# Substitutions in a nanobody against a metallopeptidase domain

A glutamate in an HExxH motif, the signature of many zinc peptidases, was the most distinctive residue of the site on this target, a metallopeptidase domain-containing protein. Binding was never measured, and every structure and outcome here came from a predictive model.

Target sequence: MDFPRKLAESDALADVFELVKRAVDAVLGRNRGGLMLALADLGNSPQGFLGAFYPIASNVIVMNKVPLVRIRETNPELYRHYAFYVLLHEYLHALGFVDELACREQARRIAETLFGPEHLVTQVATDFSRFFPSLVFPDAAWQPQELSLEFVPGFDRGSASYFR

Starting nanobody: QVQLVESGGGLVQPGGSLRLSCAASGFTFSIYIMGWYRQAPGKQRELVARFLGRVITDYADSVKGRFTISGDNAKNTVYLQMNSLKPEDTAVYYCNAERPRGAFYPGRDDYWGQGTQVTVSS

Modelled complex:
């Protein structure tokens, strides 16, 4: 499969995630289904922000919509690369890769194997702060008073529920 | 500085009810995984209930249908309503706040309260 071309052809986050699943399967032979994606405002701080997370033993990836909006407005050429890396990282957690440093190194290795060392996905996986410094480190910390979710339709399309 | 302060524990008869409170200060808990854990003497600490906003609410099988976790964002306080209490619910109950880790936030901030004793005895 030509992963760089397939990523360039992806539009919605659900399409990017299908490619993430294929990437992990191709390199690790691992997969799972039954996942949902929720977008939420997760805040930020001068020390950085949370791009997304996966609550252990759940079926939901929660992705921070603040950097998504900012990247679309300021660096739209990097949107797919950011989304791919963030979803890849959380999918590895959903597969049971719980150690954060090992998970980041595994994600970087998958990106390098399928996209090559110079591709933007691999570069983001290697040194995120270099590509998104103003999005990651705002002047003042901010946190939302309430968590409001927006579920992404058509996420994890290969999943079958017993009663769908 | 982050603090979690539990209250509401005590001695109660089997079948009774208690409500535990966990007051958080130094952070806004809405984007943390808030949880209640318990530890009986000689046993390992176990998850009782956890929630993240309106996204996720999980309970240990042993407490489903009897315990309810909830939050009050205005008071920055998390509650555990415990109904139909049994002697096996006797434990020290701890409040926990876990900032989710993921891409671009490799560390995690786990905060624990000091615990409140719940004793269910006839």
């Amino acid at each position: 499969m030509d992963f760089p071309r397939k990523l360039a052809e992806s539009d919605a986050l659900a399409d990017v995630f299908e490619l993430v699943k294929r990437a992990v399967d191709a390199v690790l032979g691992r997969n799972r289904g039954g996942l949902m994606l929720a977008l939420a405002d997760l805040g930020n701080s001068p020390q950085g922000f949370l791009g997304a997370f996966y609550p252990i033993a759940s079926n939901v990836i929660v992705m921070n919509k603040v950097p998504l909006v900012r990247i679309r407005e300021t660096n739209p050429e990097l949107y797919r690369h950011y989304a791919f890396y963030v979803l890849l990282h959380e999918y590895l957690h959903a597969l049971g890769f719980v150690d954060e440093l090992a998970c980041r190194e595994q994600a970087r290795r998958i990106a390098e194997t399928l996209f090559g060392p110079e591709h933007l996905v691999t570069q983001v996986a290697t040194d995120f702060s270099r590509f998104f410094p103003s999005l990651v480190f705002p002047d003042a910390a901010w946190q939302p008073q309430e968590l409001s979710l927006e579920f992404v339709p058509g996420f994890d399309r290969g999943s079958a529920s017993y009663f769908r | 500085q982050v603090q979690l302060v539990e209250s509401g524990g005590g001695l109660v008869q089997p079948g009774g009810s208690l409500r535990l409170s966990c007051a958080a200060s130094g952070f806004t808990f809405s984007i943390y995984i808030m949880g209640w854990y318990r530890q009986a003497p000689g046993k390992q600490r176990e998850l009782v209930a956890r929630f993240l906003g309106r996204v996720i609410t999980d309970y240990a099988d042993s407490v489903k249908g009897r315990f309810t976790i909830s939050g009050d964002n205005a008071k920055n306080t998390v509650y555990l309503q415990m109904n139909s209490l049994k002697p096996e619910d006797t434990a020290v109950y701890y409040c926990n706040a876990e900032r989710p880790r993921g891409a671009f936030y490799p560390g995690r901030d786990d905060y624990w309260g000091q615990g409140t004793q719940v004793t269910v005895s006839s």

Residues were numbered sequentially along each chain, without an antibody numbering scheme. At the start, the binder's CDR3 set Ala103 against the target's His89 and that glutamate, Glu90. CDR2 lay along target residues Phe53 to Val60, and CDR1 met the target loop around Pro144. Each design made one substitution in the incumbent, the best design up to that point.

## 1. Tryptophan in place of Arg54

Predicted affinity fell with tryptophan in place of Arg54 in CDR2, and the starting design remained the incumbent. The arginine had made no steady contact with the target, and the variant could not be placed with confidence, so the contacts did not explain the loss.

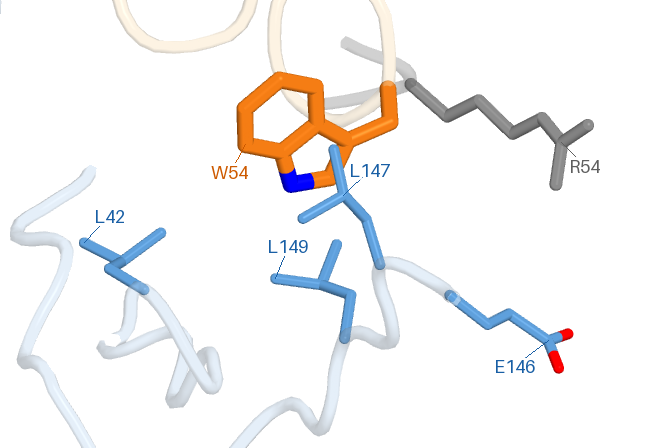
Tryptophan (orange) in place of Arg54 (gray), with target residues Leu42, Glu146, Leu147 and Leu149 in blue. Dashes in these pictures mark polar contacts in a single prediction; a bond that most other predictions lack is treated as absent in the text.

## 2. Asparagine in place of Ser30

Asparagine in place of Ser30 in CDR1 was computed to be unfavorable and was dropped. Serine had hydrogen-bonded to the backbone of target Pro144. The longer amide may have fitted poorly so close to the backbone, although there was no reliable model of the new complex to confirm this.

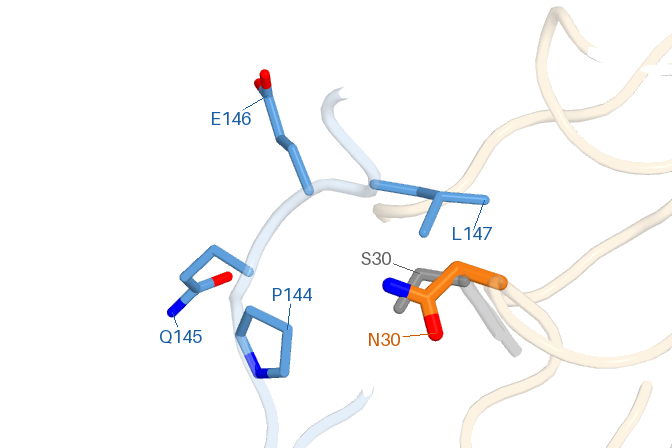
Asparagine in place of Ser30, with target residues Pro144 to Leu147.

## 3. Leucine in place of Ile56

With leucine in place of Ile56 in the binder's CDR2, predicted affinity rose, and this design became the incumbent. Both side chains rested against target Pro55. The new contacts appeared in CDR1, where Thr28 met target Gln145 and bonded through its backbone to Gln143, while Ser30 bonded to the Gln145 backbone. The different branching may have let the whole nanobody settle differently.

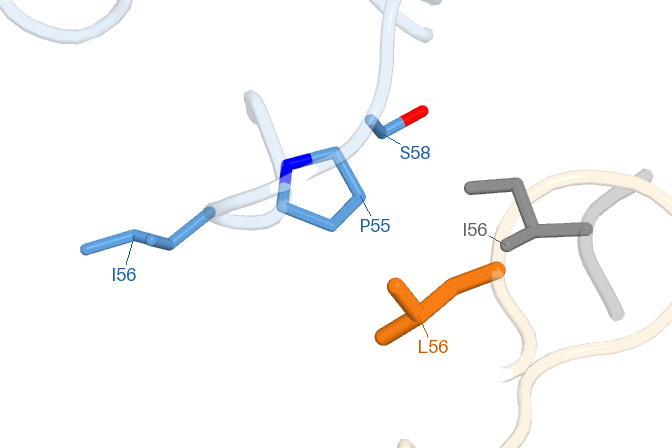
Leucine in place of binder Ile56, with the target's Pro55, Ile56 and Ser58.

## 4. Leucine in place of Ser30

Predicted binding was weaker with leucine in place of Ser30, so serine stayed. In the incumbent, serine hydrogen-bonded to the target backbone at Pro144, Gln145 and Glu146. Leucine lay against Pro144, Glu146 and Leu147, but its side chain could form no such bonds, and binder Thr28 lost its contacts too. Nonpolar contact seemed a poor exchange for the hydroxyl.

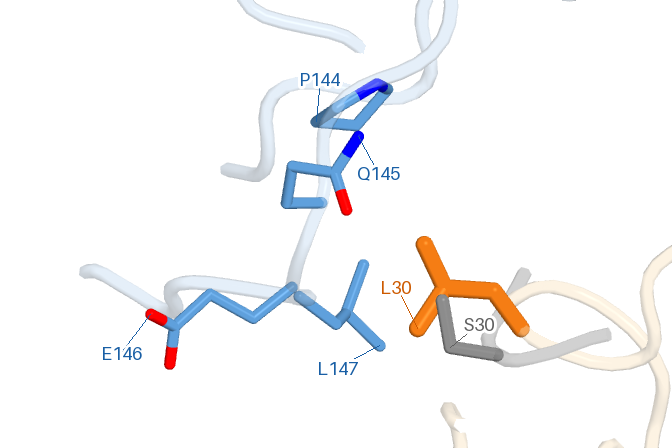
Leucine in place of Ser30, beside target residues Pro144 to Leu147.

## 5. Histidine in place of Phe27

Histidine in place of Phe27 in CDR1 left predicted affinity about the same, and the incumbent was kept. Either ring only grazed target Gln143, which suggested a peripheral position. Neighboring CDR1 residues lost some contacts with target Gln143 and Gln145 at no evident cost.

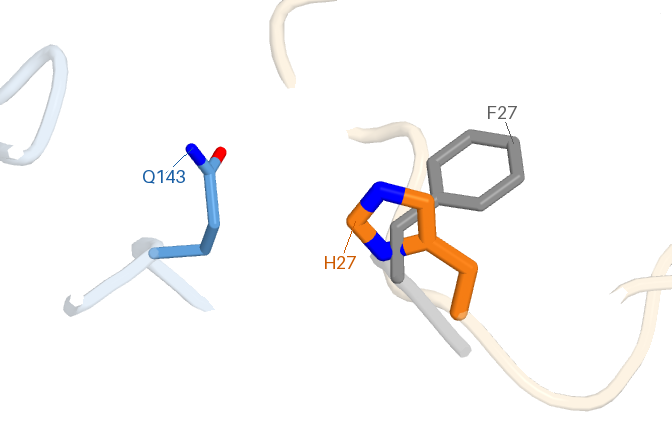
Histidine in place of Phe27, with target Gln143.

## 6. Isoleucine in place of Thr28

Isoleucine in place of Thr28 in CDR1 gave higher predicted affinity and was carried forward with Leu56. Isoleucine kept threonine's contact with target Gln145, though the backbone hydrogen bond to Gln143 disappeared. A larger nonpolar side chain may have covered the methylene groups of Gln145 better.

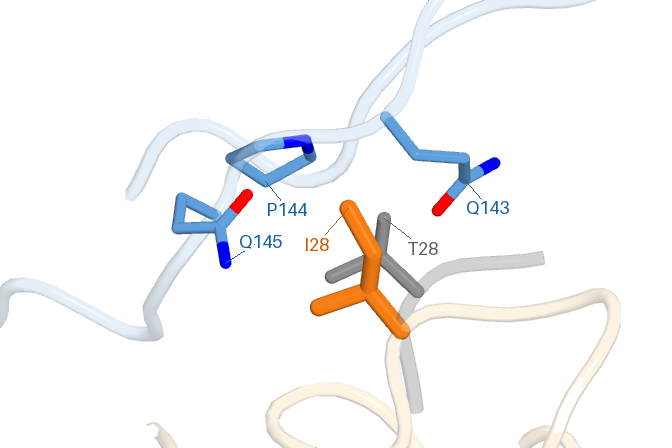
Isoleucine in place of Thr28, with target Gln143, Pro144 and Gln145.

## 7. Lysine in place of Tyr105

Predicted affinity fell sharply with lysine in place of Tyr105 in CDR3, and the incumbent stood. Tyrosine had pressed against target Leu50, which lysine scarcely reached. Hydrogen bonds from binder Ser30 and Val55 also vanished. A flexible, charged chain was probably a poor replacement for a broad ring on this hydrophobic surface.

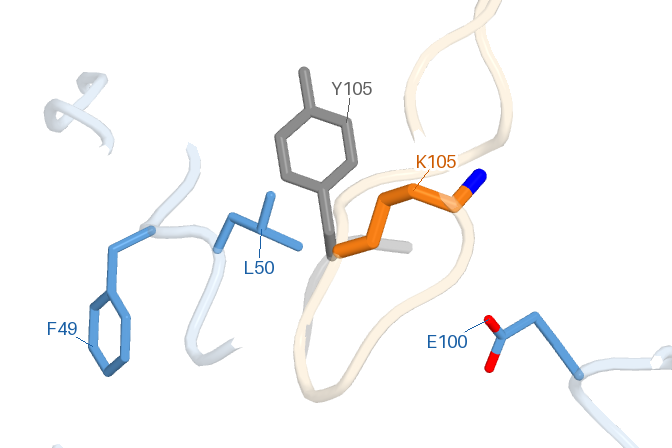
Lysine in place of Tyr105, with target Phe49, Leu50 and Glu100.

## 8. Leucine in place of Ser30, alongside Ile28

Leucine in place of Ser30, now with Ile28 present, made predicted binding much weaker and was discarded. The hydrogen bond to the backbone of target Gln145 gave way to nonpolar contact with Pro144, Glu146 and Leu147. Binder Arg101 gained contacts with target Tyr54 and His93, but Ile28 and Val55 lost some of theirs. As before, the position appeared to need a small hydrogen-bond donor.

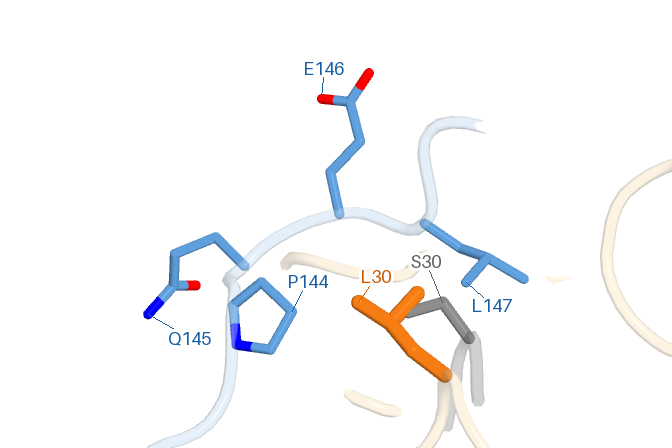
Leucine in place of Ser30, with target Pro144, Gln145, Glu146 and Leu147.

## 9. Serine in place of Pro100

With serine in place of Pro100 in CDR3, the nanobody was far less likely to bind, by the model, and proline was retained. Its ring had sat against target Phe53, whereas the variant yielded no trustworthy arrangement. Serine may have removed both that nonpolar contact and the stiffness that helped shape CDR3.

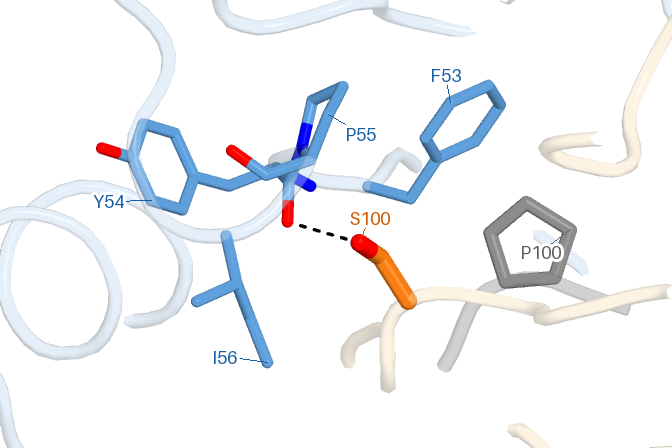
Serine in place of Pro100, with target residues Phe53 to Ile56.

## 10. Alanine in place of Asp58

Alanine in place of Asp58 in CDR2 was computed to be strongly unfavorable and was not kept. Aspartate had touched target Ala57, and the variant's position on the target was uncertain. So modest a contact did not account for the loss, though the carboxylate might have supported the binder's own structure.

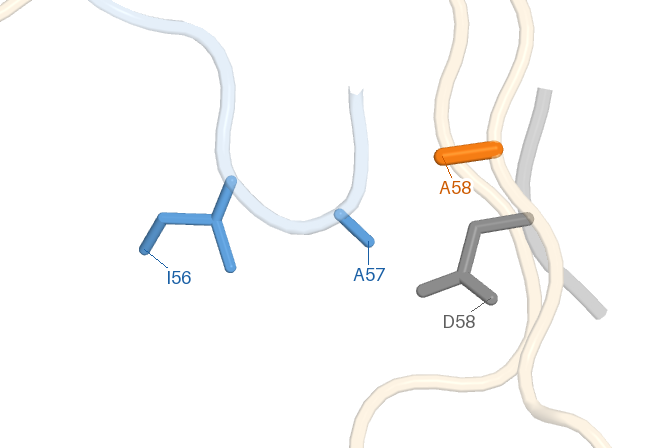
Alanine in place of Asp58, with target Ile56 and Ala57.

## 11. Asparagine in place of Phe104

Predicted affinity was lower with asparagine in place of Phe104 in CDR3, leaving the incumbent unchanged. Phenylalanine had occupied a pocket formed by target Phe49, Tyr82, Tyr85, Val86 and Phe128. Asparagine still touched Phe49 and Phe128 and bonded to the backbone of Phe49 and Gly51, but binder Ala103 lost its own backbone bond to Gly51. The amide may have competed with its neighbor, or been costly to bury in hydrophobic surroundings.

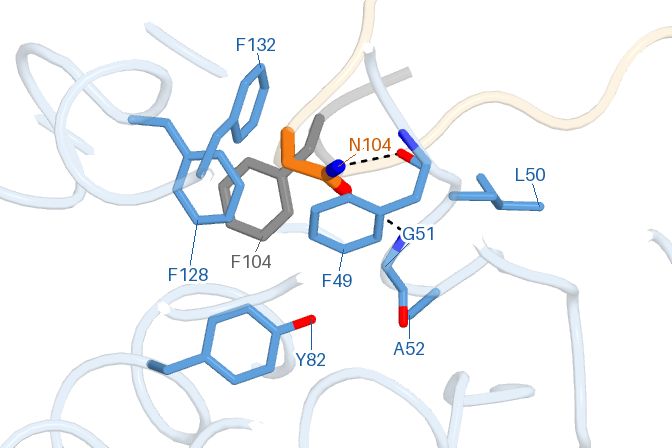
Asparagine in place of Phe104, with target Phe49, Gly51, Tyr82 and Phe128.

## 12. Valine in place of Tyr105

Valine in place of Tyr105 led to much weaker predicted binding and was set aside. Valine still contacted target Leu50, but other contacts shifted. Binder Asn73 and Arg101 gained partners, while Ile28 and Ser30 lost their hold on target Gln145 and Val55 lost its bond to target Ser58. Hydrophobic character alone seemed insufficient without the reach of the ring.

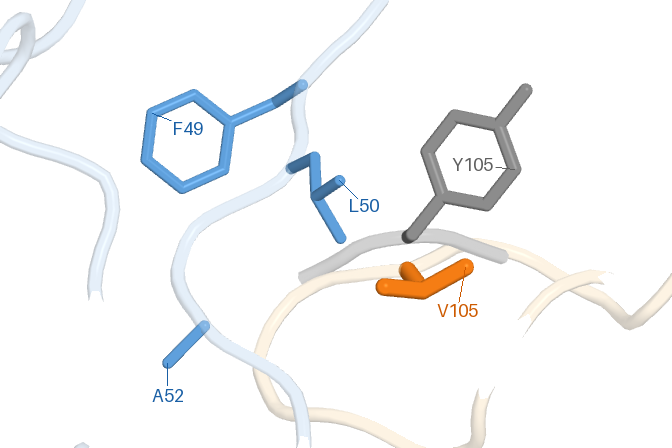
Valine in place of Tyr105, with target Phe49, Leu50 and Ala52.

## 13. Glycine in place of Phe104

Predicted affinity rose with glycine in place of Phe104, which joined Ile28 and Leu56 in the incumbent. Glycine gave up the ring's contacts in the aromatic pocket and only brushed target Phe49 and Phe128, so the contacts did not explain the gain. Its backbone freedom may have helped seat binder Ala103 and Tyr105 without introducing a polar side chain, as asparagine had.

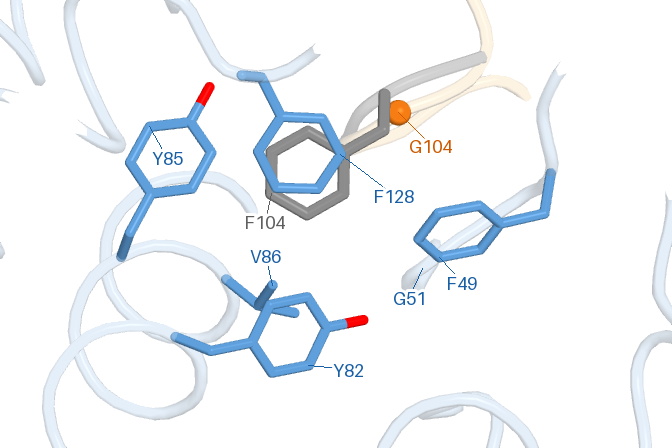
Glycine in place of Phe104, with target Phe49, Tyr82, Tyr85, Val86 and Phe128.

## 14. Lysine in place of Tyr105, alongside Gly104

Next to Gly104, lysine in place of Tyr105 was computed to be unfavorable, and tyrosine stayed. The ring had by now covered both Phe49 and Leu50 of the target. Lysine instead lay against Gly48 and formed a backbone-to-backbone hydrogen bond with Phe49. That bond apparently did not make up for the lost aromatic contact.

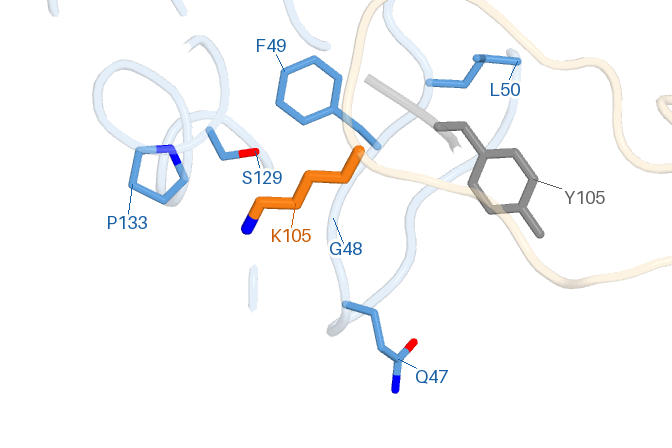
Lysine in place of Tyr105, with target residues Gln47 to Leu50.

## 15. Threonine in place of Ile28

Threonine in place of Ile28, a return to the starting residue, lowered predicted affinity and was not adopted. Threonine kept the contact with target Gln145 and restored the backbone bond to Gln143. CDR1 gained other contacts, but in CDR2, Arg50 lost its bond to target Ile56 and Val55 parted from target Val62. The result agreed with design 6 in favoring isoleucine despite the missing hydrogen bond.

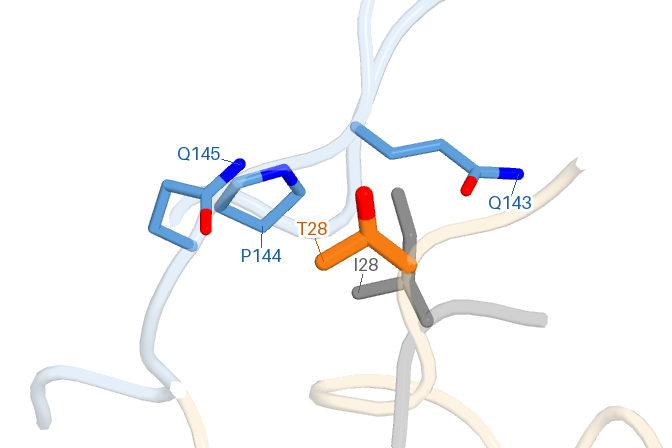
Threonine in place of Ile28, with target Gln143, Pro144 and Gln145.

## 16. Isoleucine in place of Val55

Predicted binding was essentially unchanged with isoleucine in place of Val55 in CDR2, so valine remained. Valine had nestled among target Pro55, Val60, Val62 and Leu149, with a backbone hydrogen bond to Ser58. Isoleucine kept only the contact with Val60. The patch seemed to accept either branched hydrophobe, though the contacts did not show why the reduced packing cost so little.

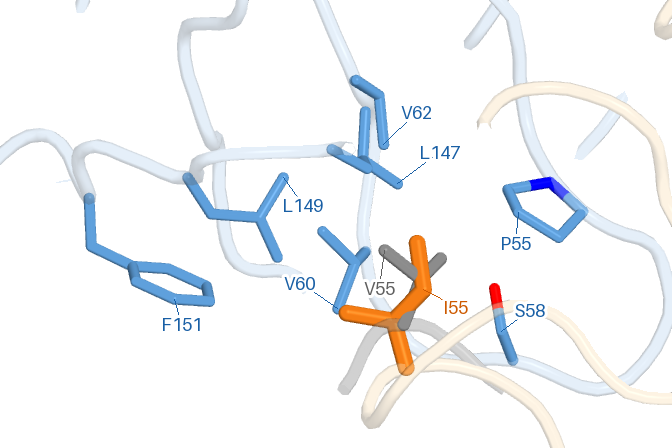
Isoleucine in place of Val55, with target Pro55, Ser58, Val60, Val62 and Leu149.

## The final design

The best overall was design 13, with isoleucine in place of Thr28, leucine in place of Ile56 and glycine in place of Phe104. Its predicted affinity was far higher than that of the starting nanobody, and its interface was modelled with moderate confidence.

Final sequence: QVQLVESGGGLVQPGGSLRLSCAASGFIFSIYIMGWYRQAPGKQRELVARFLGRVLTDYADSVKGRFTISGDNAKNTVYLQMNSLKPEDTAVYYCNAERPRGAGYPGRDDYWGQGTQVTVSS

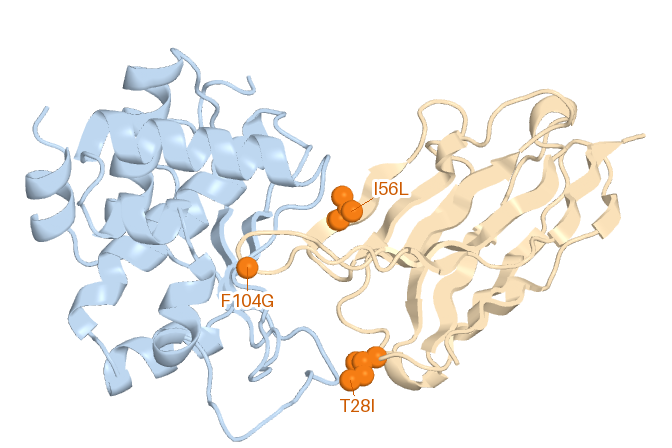
The final complex, with the target in pale blue, the binder in pale orange and the substituted positions 28, 56 and 104 as orange spheres.

## What the target wanted from a binder

In CDR3, the predictions favored an aromatic ring at 105 over target Phe49 and Leu50, and proline at 100 against Phe53. Glycine did best at 104, even though phenylalanine reached further into the pocket. Ala103, never varied, contacted target Gly51, Val86, His89 and Glu90.

In CDR1, they favored a small hydroxyl side chain at 30 for the target backbone around Pro144, and isoleucine at 28 against Gln145. In CDR2, they favored leucine at 56 beside target Pro55, accepted valine or isoleucine at 55, and preferred to keep Arg54 and Asp58 for reasons the contacts left unclear. Binder Arg50 and Leu52 added a hydrogen bond and hydrophobic contact, respectively, but went untested.

The substitutions to avoid, by the model, were larger side chains at 30, lysine or valine at 105, asparagine at 104, serine at 100, alanine at 58 and tryptophan at 54. Extra contacts were an unreliable guide, since two of the retained substitutions gave up local contacts while predicted affinity rose.